A binder for this site on a YdhG-like domain-containing protein from Hyphomonadaceae faces a mixed surface. Strands display aromatic and aliphatic side chains beside charged ones, and the adjoining loops are largely polar. Covering nonpolar groups is generally favorable, but any polar group stripped of its water needs a new partner.

Target sequence: MTVVEPVANVSQSRVERYISTLDDPQRKAESEALLALFARVTDLPAMIWGTHKVGYGRYAYTMDGGRSSEFMIAGFEPAKKHVIVYLSPDFEEFTAPLEILGKHEKGKSCIFIKALKDVNLAALEEMVRLGMASTEKNYKTSES

Starting design, a helical minibinder of 73 residues: SLEEELEAYIELARAFESDDPEEFERVLNEFYQAAEEFYDIVDDEGTPEDFDLFAEFERALFDLEIEYAKLLQ

Co-folded model of the target and the binder:
């Protein structure tokens, strides 16, 4: 067995276990819906990123000082007050779907959603699709 | 402040280097524990900017995981 990275099969079971531990039924159901949404749109395995993020794909970028780093291309975080959706580092390219997304707050690379029922899931799917395409165009990427 | 502490930890994570697998694993685990403590605060009362900054901390830790994996090869 190659010991290079946490592998998708192990990461998938860790993702399922993590979601099963969520106390809030709404957040848990929303997370299950997002697992299905991201799997459908990305056709990639889910992985745990950090401690509380479910992520899909990888991209590399260069930080100040020339050091490279990696992160998930897209994903979500079932936080206490919000479900947080992380998208491409070039977030501003999503202006059109953001206008029809519904209730949200916007960070630098993420979208805060209090209740998934309050958002247009088709718009969210389009944002994920656009973010995957944009990231693959602008950055070095890999599937896992 | 939370932002100042997170920034300091990001700098520490980015600066850390070791060729000793036991030391590397120990320090990486200390960063994971710090990340868990920071996340409790960010999850409870964080602004969107705090979540972005915490994600940057997590990216720095992921870089350490990659370096650790390389060390084990």
């Amino acid at each position: 067995m190659t010991v290079v990275e946490p592998v998708a099969n192990v990461s998938q079971s860790r993702v399922e276990r993590y979601i099963s531990t969520l106390d809030d039924p709404q957040r848990k159901a929303e997370s299950e819906a997002l697992l299905a949404l991201f799997a459908r749109v990305t056709d990639l395995p889910a992985m745990i990123w950090g401690t509380h993020k479910v992520g899909y794909g990888r991209y590399a970028y260069t930080m100040d000082g020339g050091r490279s780093s990696e992160f998930m291309i897209a994903g979500f975080e079932p936080a206490k007050k919000h479900v947080i959706v992380y998208l491409s580092p070039d977030f501003e390219e999503f202006t059109a779907p953001l206008e029809i997304l519904g209730k949200h707050e916007k960070g630098k690379s993420c979208i805060f959603i209090k209740a998934l029922k309050d958002v247009n899931l088709a718009a969210l799917e389009e944002m994920v699709r656009l973010g995957m395409a944009s990231t693959e165009k602008n950055y070095k990427t890999s599937e896992s | 402040s939370l932002e100042e502490e997170l920034e300091a930890y990001i700098e520490l994570a980015r600066a850390f280097e070791s060729d000793d697998p036991e030391e590397f694993e120990r320090v990486l685990n200390e960063f994971y524990q710090a990340a868990e403590e920071f996340y409790d605060i960010v999850d409870d009362e964080g602004t969107p900017e705090d979540f972005d900054l915490f994600a940057e901390f997590e990216r720095a830790l992921f870089d350490l995981e990659i370096e650790y994996a390389k060390l084990l090869q």

All structures and binding changes described here are a computational model's predictions, not laboratory observations. Each round makes one mutation in the parent, the best binder so far, and only advantageous mutations are carried forward.

## Round 1: F51L

What happens when F51L exchanges an aromatic ring on helix 3 for a smaller, branched side chain?

Prediction: F51L is predicted to be damaging. Binder Phe51 rests against target Glu77, Ala79, Ile84 and Phe112, whereas the leucine variant cannot be placed reliably on the target. Its contacts are therefore unknown, but this mostly nonpolar patch may need the broader ring.

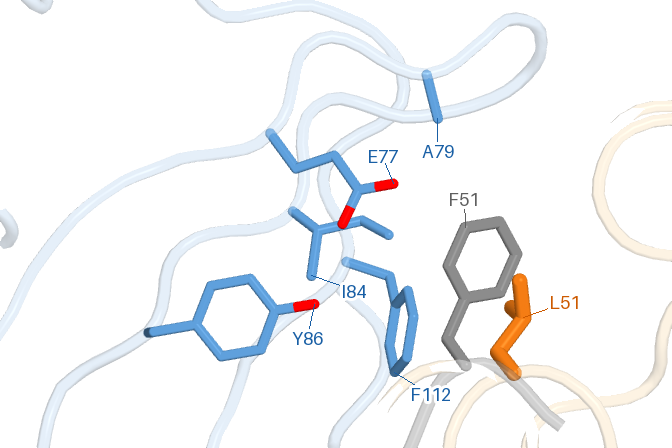
F51L beside target Glu77, Ala79, Ile84 and Phe112, with the old side chain gray, the new one orange and target residues blue. Only one of the repeated predictions is pictured each time, with dashes for its possible hydrogen bonds; only those that persist from model to model count as bonds in the text.

## Round 2: R59T

How does the binder fare when R59T removes a positive charge from helix 3?

Prediction: The mutation is predicted to be tolerated, leaving the parent unchanged. Like arginine, threonine hydrogen-bonds to target Tyr61 and lies against target Phe71, though it no longer packs against Tyr61. The retained contacts apparently suffice.

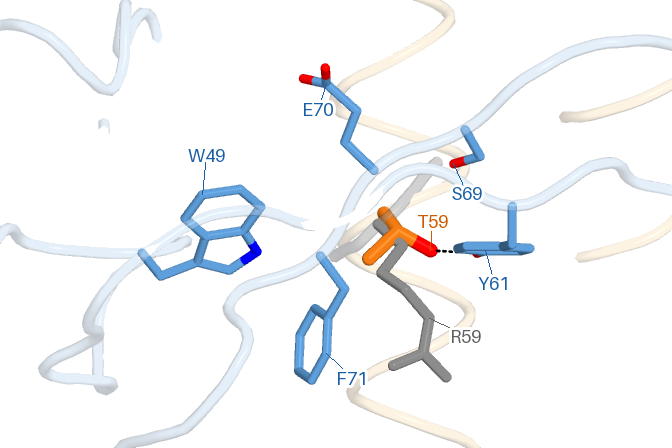
R59T with target Trp49, Tyr61 and Phe71.

## Round 3: A55G

Does it matter if A55G takes a methyl group off helix 3?

Prediction: A55G is expected to be neutral. Alanine only grazes target Lys53, Phe71 and Tyr86, and glycine keeps a faint contact with Lys53, so there seems little to lose.

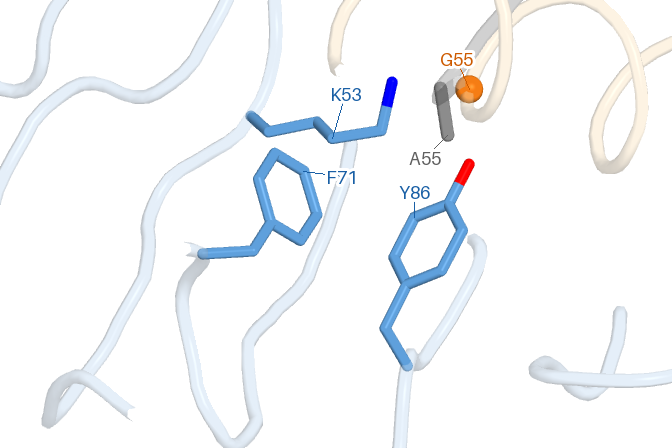
A55G near target Lys53, Phe71 and Tyr86.

## Round 4: D63F

What follows when D63F replaces a carboxylate on helix 3 with a phenyl ring?

Prediction: D63F is predicted to be strongly advantageous, and this variant becomes the parent. Aspartate hydrogen-bonds to target Ser69, while phenylalanine spreads across target Met63, Arg67 and Ser69. Methionine and the hydrocarbon stem of arginine offer nonpolar surface, and covering it probably outweighs the lost bond. Binder Phe16 and Glu17 also gain contacts with target Arg67, and binder Phe62 with target Phe71.

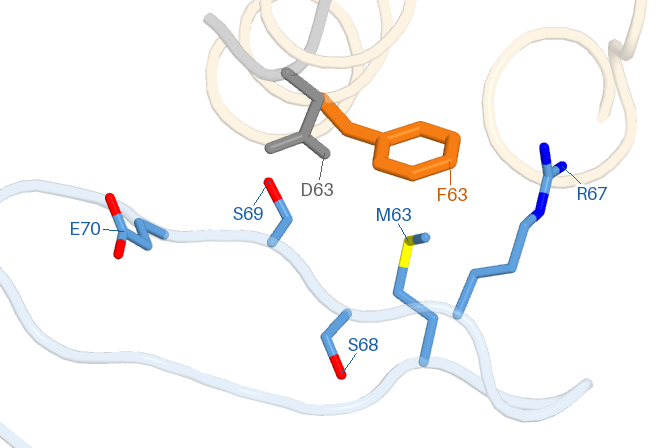
D63F with target Met63, Arg67 and Ser69.

## Round 5: F54A

What is the effect of F54A, which trims a helix 3 side chain to a methyl group?

Prediction: The model rates F54A as damaging, so phenylalanine stays. Binder Phe54 merely brushes target Lys53, and alanine makes no lasting contact. Binder Glu17 even gains a salt bridge to target Arg67, so the contacts do not explain the loss. The ring may instead support the binder's own fold.

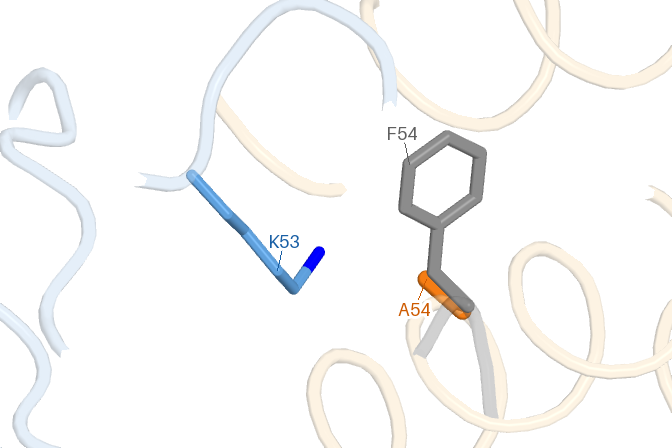
F54A beside target Lys53.

## Round 6: F62I

How does F62I, an aromatic-to-aliphatic swap on helix 3, compare with the parent?

Prediction: It is predicted to be advantageous and is carried forward. Phenylalanine contacts target Val7, Trp49, Glu70 and Phe71, of which isoleucine keeps Trp49 and Phe71. Meanwhile, binder Ile66 meets target Glu70, binder Arg59 hydrogen-bonds to target Tyr59, and binder Glu17 forms a salt bridge with target Arg67. The smaller side chain may let its neighbors settle more closely.

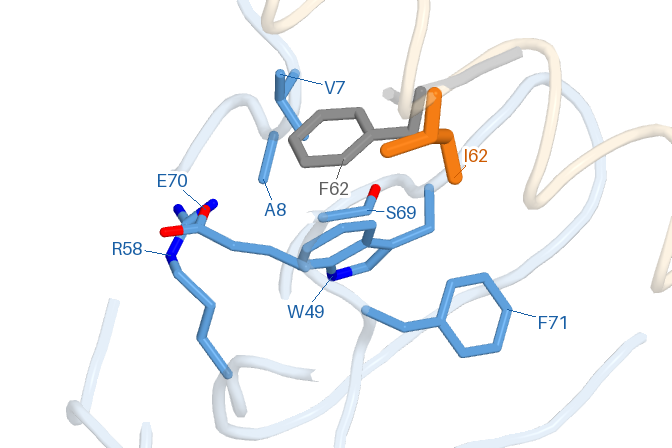
F62I among target Val7, Trp49, Glu70 and Phe71.

## Round 7: E65D

What comes of shortening an acidic side chain on helix 3 with E65D?

Prediction: E65D is predicted to be tolerated, without benefit. Glutamate skims target Glu5 and Val7, and aspartate skims target Val3 and Val4. Contacts elsewhere are gained at target Thr51 and Lys53 and lost at target Arg67, perhaps cancelling out.

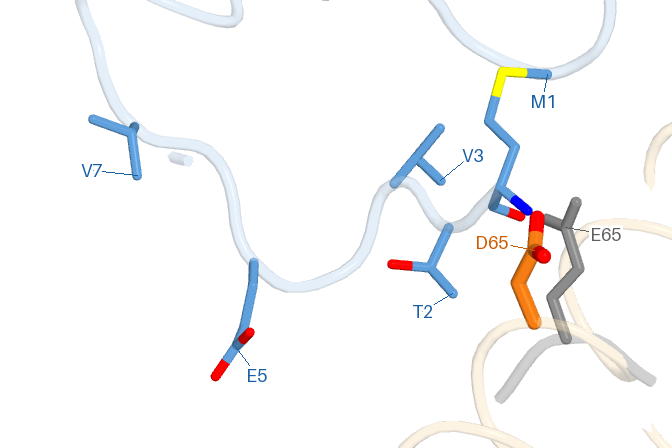
E65D near target Val3, Glu5 and Val7.

## Round 8: D43S

D43S puts a hydroxyl in place of a carboxylate on helix 2. How does the design respond?

Prediction: This mutation is computed to be damaging. Serine preserves the hydrogen bond to the backbone of target Lys80 but loses aspartate's packing against that residue. Binder Tyr39 also loses its hydrogen bond to target Glu77, and new bonds to target His52 and Pro78 apparently fail to compensate. A negative charge may also suit this lysine-bearing loop.

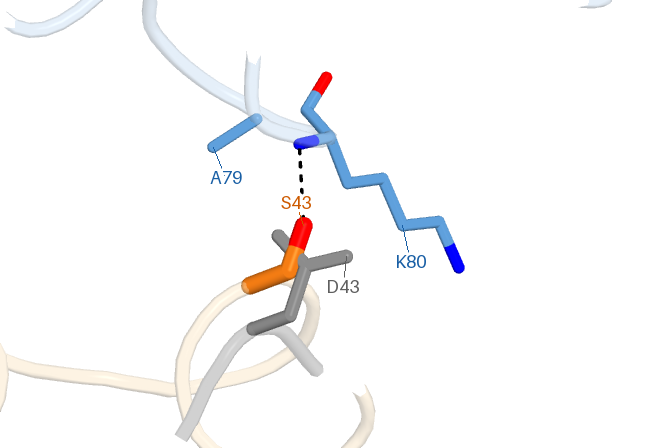
D43S with target Ala79 and Lys80.

## Round 9: R14A

What happens when R14A cuts back a long, basic side chain on helix 1?

Prediction: Little change in binding is predicted. Binder residue 14 hydrogen-bonds to target Arg67 through its own backbone, which alanine does too. That probably makes the arginine side chain dispensable.

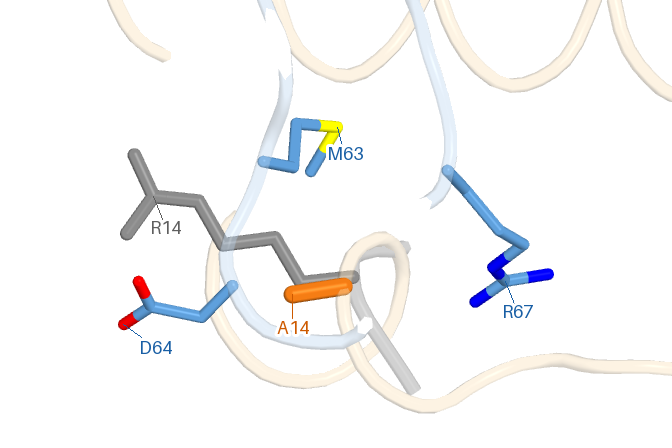
R14A near target Met63, Asp64 and Arg67.

## Round 10: F63Y

What does F63Y do by adding a hydroxyl to this helix 3 ring?

Prediction: F63Y is predicted to be tolerated but no better, so the parent keeps Phe63. Tyrosine covers the same target residues, Met63, Arg67 and Ser69, and adds a hydrogen bond to Arg67. The ring seems to supply the benefit, while the new bond may only replace one with water.

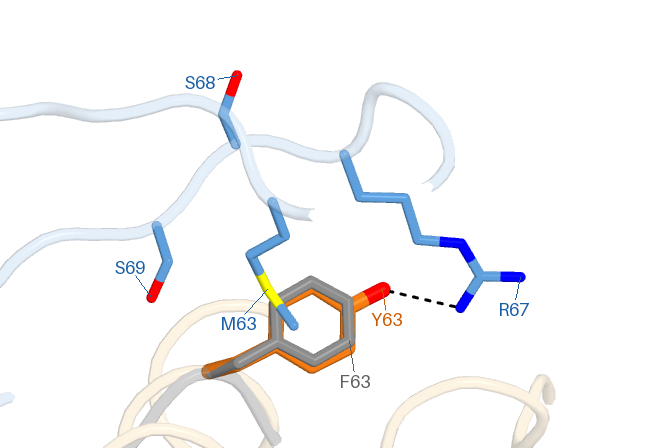
F63Y with target Met63, Arg67, Ser68 and Ser69.

## Round 11: E67H

How does an imidazole fare in place of an acid when E67H alters helix 3?

Prediction: The expected effect is neutral. Glutamate lightly touches target Arg67 and Ser68, whereas histidine hydrogen-bonds to the Ser68 backbone. Competition from water may again limit the value of an added bond.

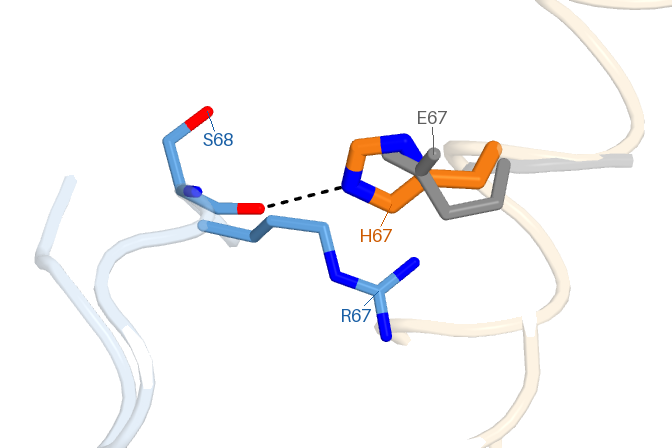
E67H beside target Arg67 and Ser68.

## Round 12: D44E

Does lengthening an acidic side chain on helix 2 with D44E change anything?

Prediction: D44E is modelled as tolerated, and the parent stands. Both acids form a salt bridge with target Lys80 and use their backbone to hydrogen-bond to target Lys81. Glutamate's extra packing against Lys80 appears to add little once the charges are paired.

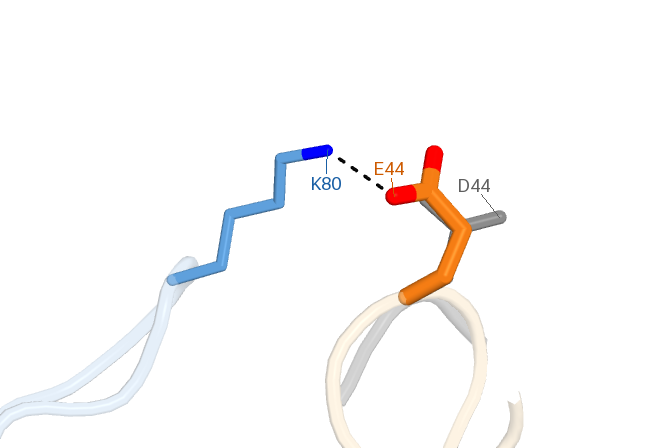
D44E with target Lys80.

## Round 13: Y39N

What results when Y39N replaces a phenol on helix 2 with a short amide?

Prediction: A damaging effect is predicted. Binder Tyr39 lies against target His52 and Glu77 and hydrogen-bonds to the latter, while asparagine scarcely reaches Glu77. The bond from binder Arg59 to target Tyr59 also disappears. Asparagine can donate hydrogen bonds, but it probably lacks the length and surface needed here.

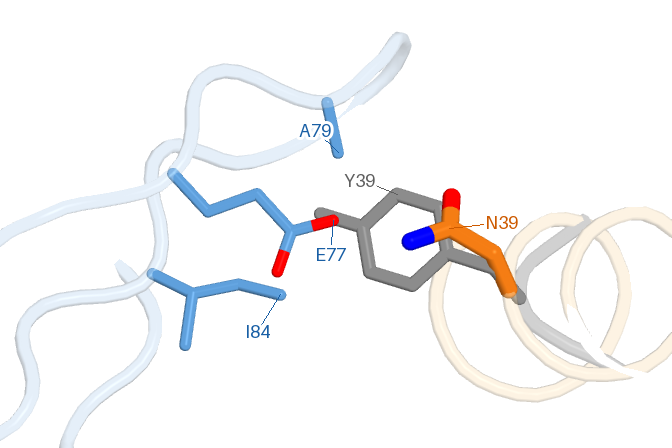
Y39N with target Glu77, Ala79 and Ile84, the old binder superimposed on the new pose.

## Round 14: R14P

How does helix 1 respond to the proline introduced by R14P?

Prediction: R14P is predicted to be tolerated, with no net gain. The backbone hydrogen bond to target Arg67 survives, and proline adds contact with target Met63 and Asp64. Proline often disrupts helices, so a cost in backbone strain may offset that packing.

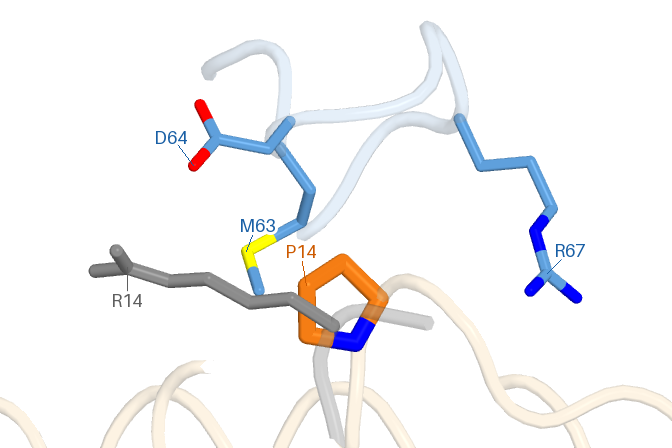
R14P beside target Met63, Asp64 and Arg67.

## Round 15: Y32W

What is the outcome when Y32W enlarges an aromatic side chain on helix 2?

Prediction: Y32W is predicted to be advantageous and joins the parent. Tyrosine makes only glancing contact with target Val4, whereas tryptophan settles against target Gly50 and Thr51. Glycine leaves the loop backbone accessible, which plausibly suits a broad, flat indole. Binder Phe63 also gains contact with target Ser68, although binder Phe16 loses its hydrogen bond to target Arg67 and binder Glu17 its packing there.

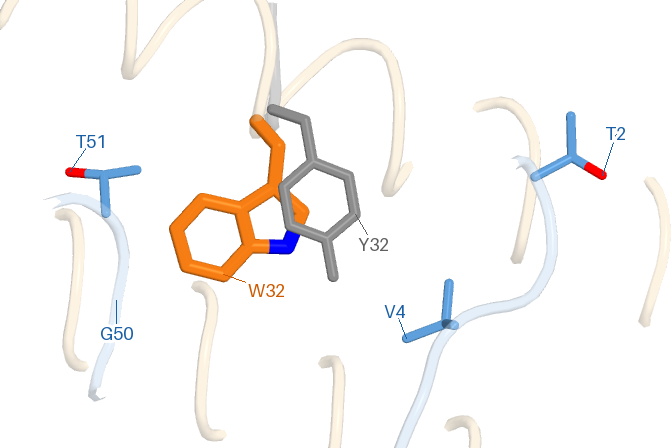
Y32W with target Val4, Gly50 and Thr51.

## Round 16: F38L

What follows from F38L, which substitutes a smaller nonpolar residue on helix 2?

Prediction: The swap is computed to be tolerated. Neither residue engages the target consistently, and leucine presumably fills any structural role well enough.

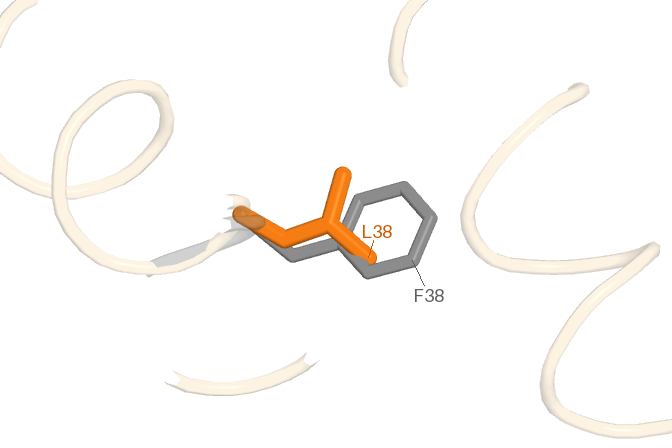
F38L, with no target residue near enough to be drawn.

## Round 17: Y68I

How does the design fare when Y68I trades a phenol on helix 3 for a branched hydrocarbon?

Prediction: Predicted binding stays about the same. Neither side chain holds a stable target contact, and binder Arg14 loses its backbone bond to target Arg67 at no evident cost.

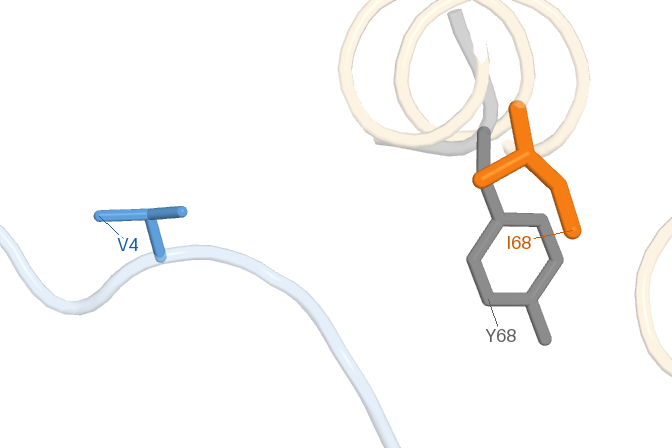
Y68I with target Val4.

## Round 18: E3S

What happens when E3S removes a negative charge near the start of helix 1?

Prediction: E3S is predicted to be neutral and is not kept. Neither glutamate nor serine maintains contact with the target, which probably explains the result. The backbone bond from binder Arg14 to target Arg67 drops out here too.

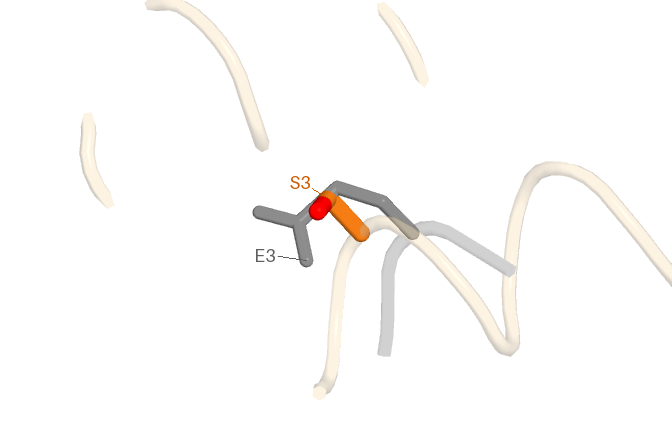
E3S, with no target residue within drawing distance.

## What this target wants

The best design combines D63F, F62I and Y32W. It is predicted to bind far better than the starting design, and its interface is modelled with confidence.

Final sequence: SLEEELEAYIELARAFESDDPEEFERVLNEFWQAAEEFYDIVDDEGTPEDFDLFAEFERALIFLEIEYAKLLQ

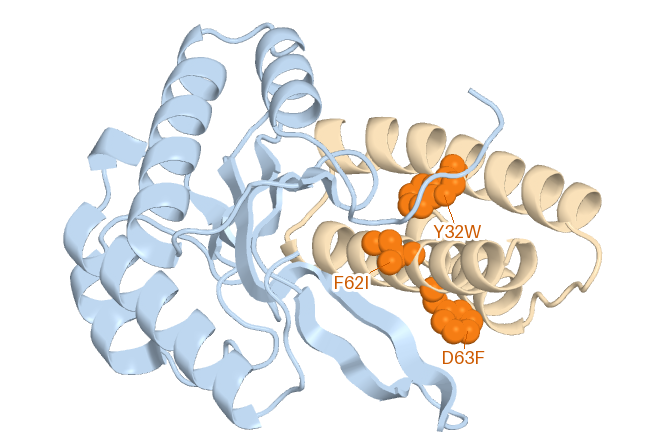
The whole final complex, with the target pale blue, the binder pale orange and the side chains from Y32W, F62I and D63F as orange spheres.

The predictions favor aromatic rings where the target offers surface to cover. On the binder, that means Phe51 against target Ala79, Ile84 and Phe112, Tyr39 at target His52 and Glu77, and Trp32 over target Gly50 and Thr51. Binder position 63 suits phenylalanine or tyrosine, lying across target Met63, Arg67 and Ser69. Larger is not always better, since binder position 62 favors isoleucine over phenylalanine beside target Trp49 and Phe71.

Around target Lys80, the favored binder has aspartate at 43 and either acid at 44. Binder Asp52 and Glu58 make polar contacts with target Lys108 and Lys53, respectively, but their importance is untested. Binder positions 3, 14, 38, 55, 59, 65, 67 and 68 accept the substitutions tried, and an extra hydrogen bond does not guarantee a gain. The predictions argue against leaving aspartate at binder position 63, replacing binder Asp43 with serine, or shrinking binder Tyr39, Phe51 or Phe54, even though the last hardly meets the target.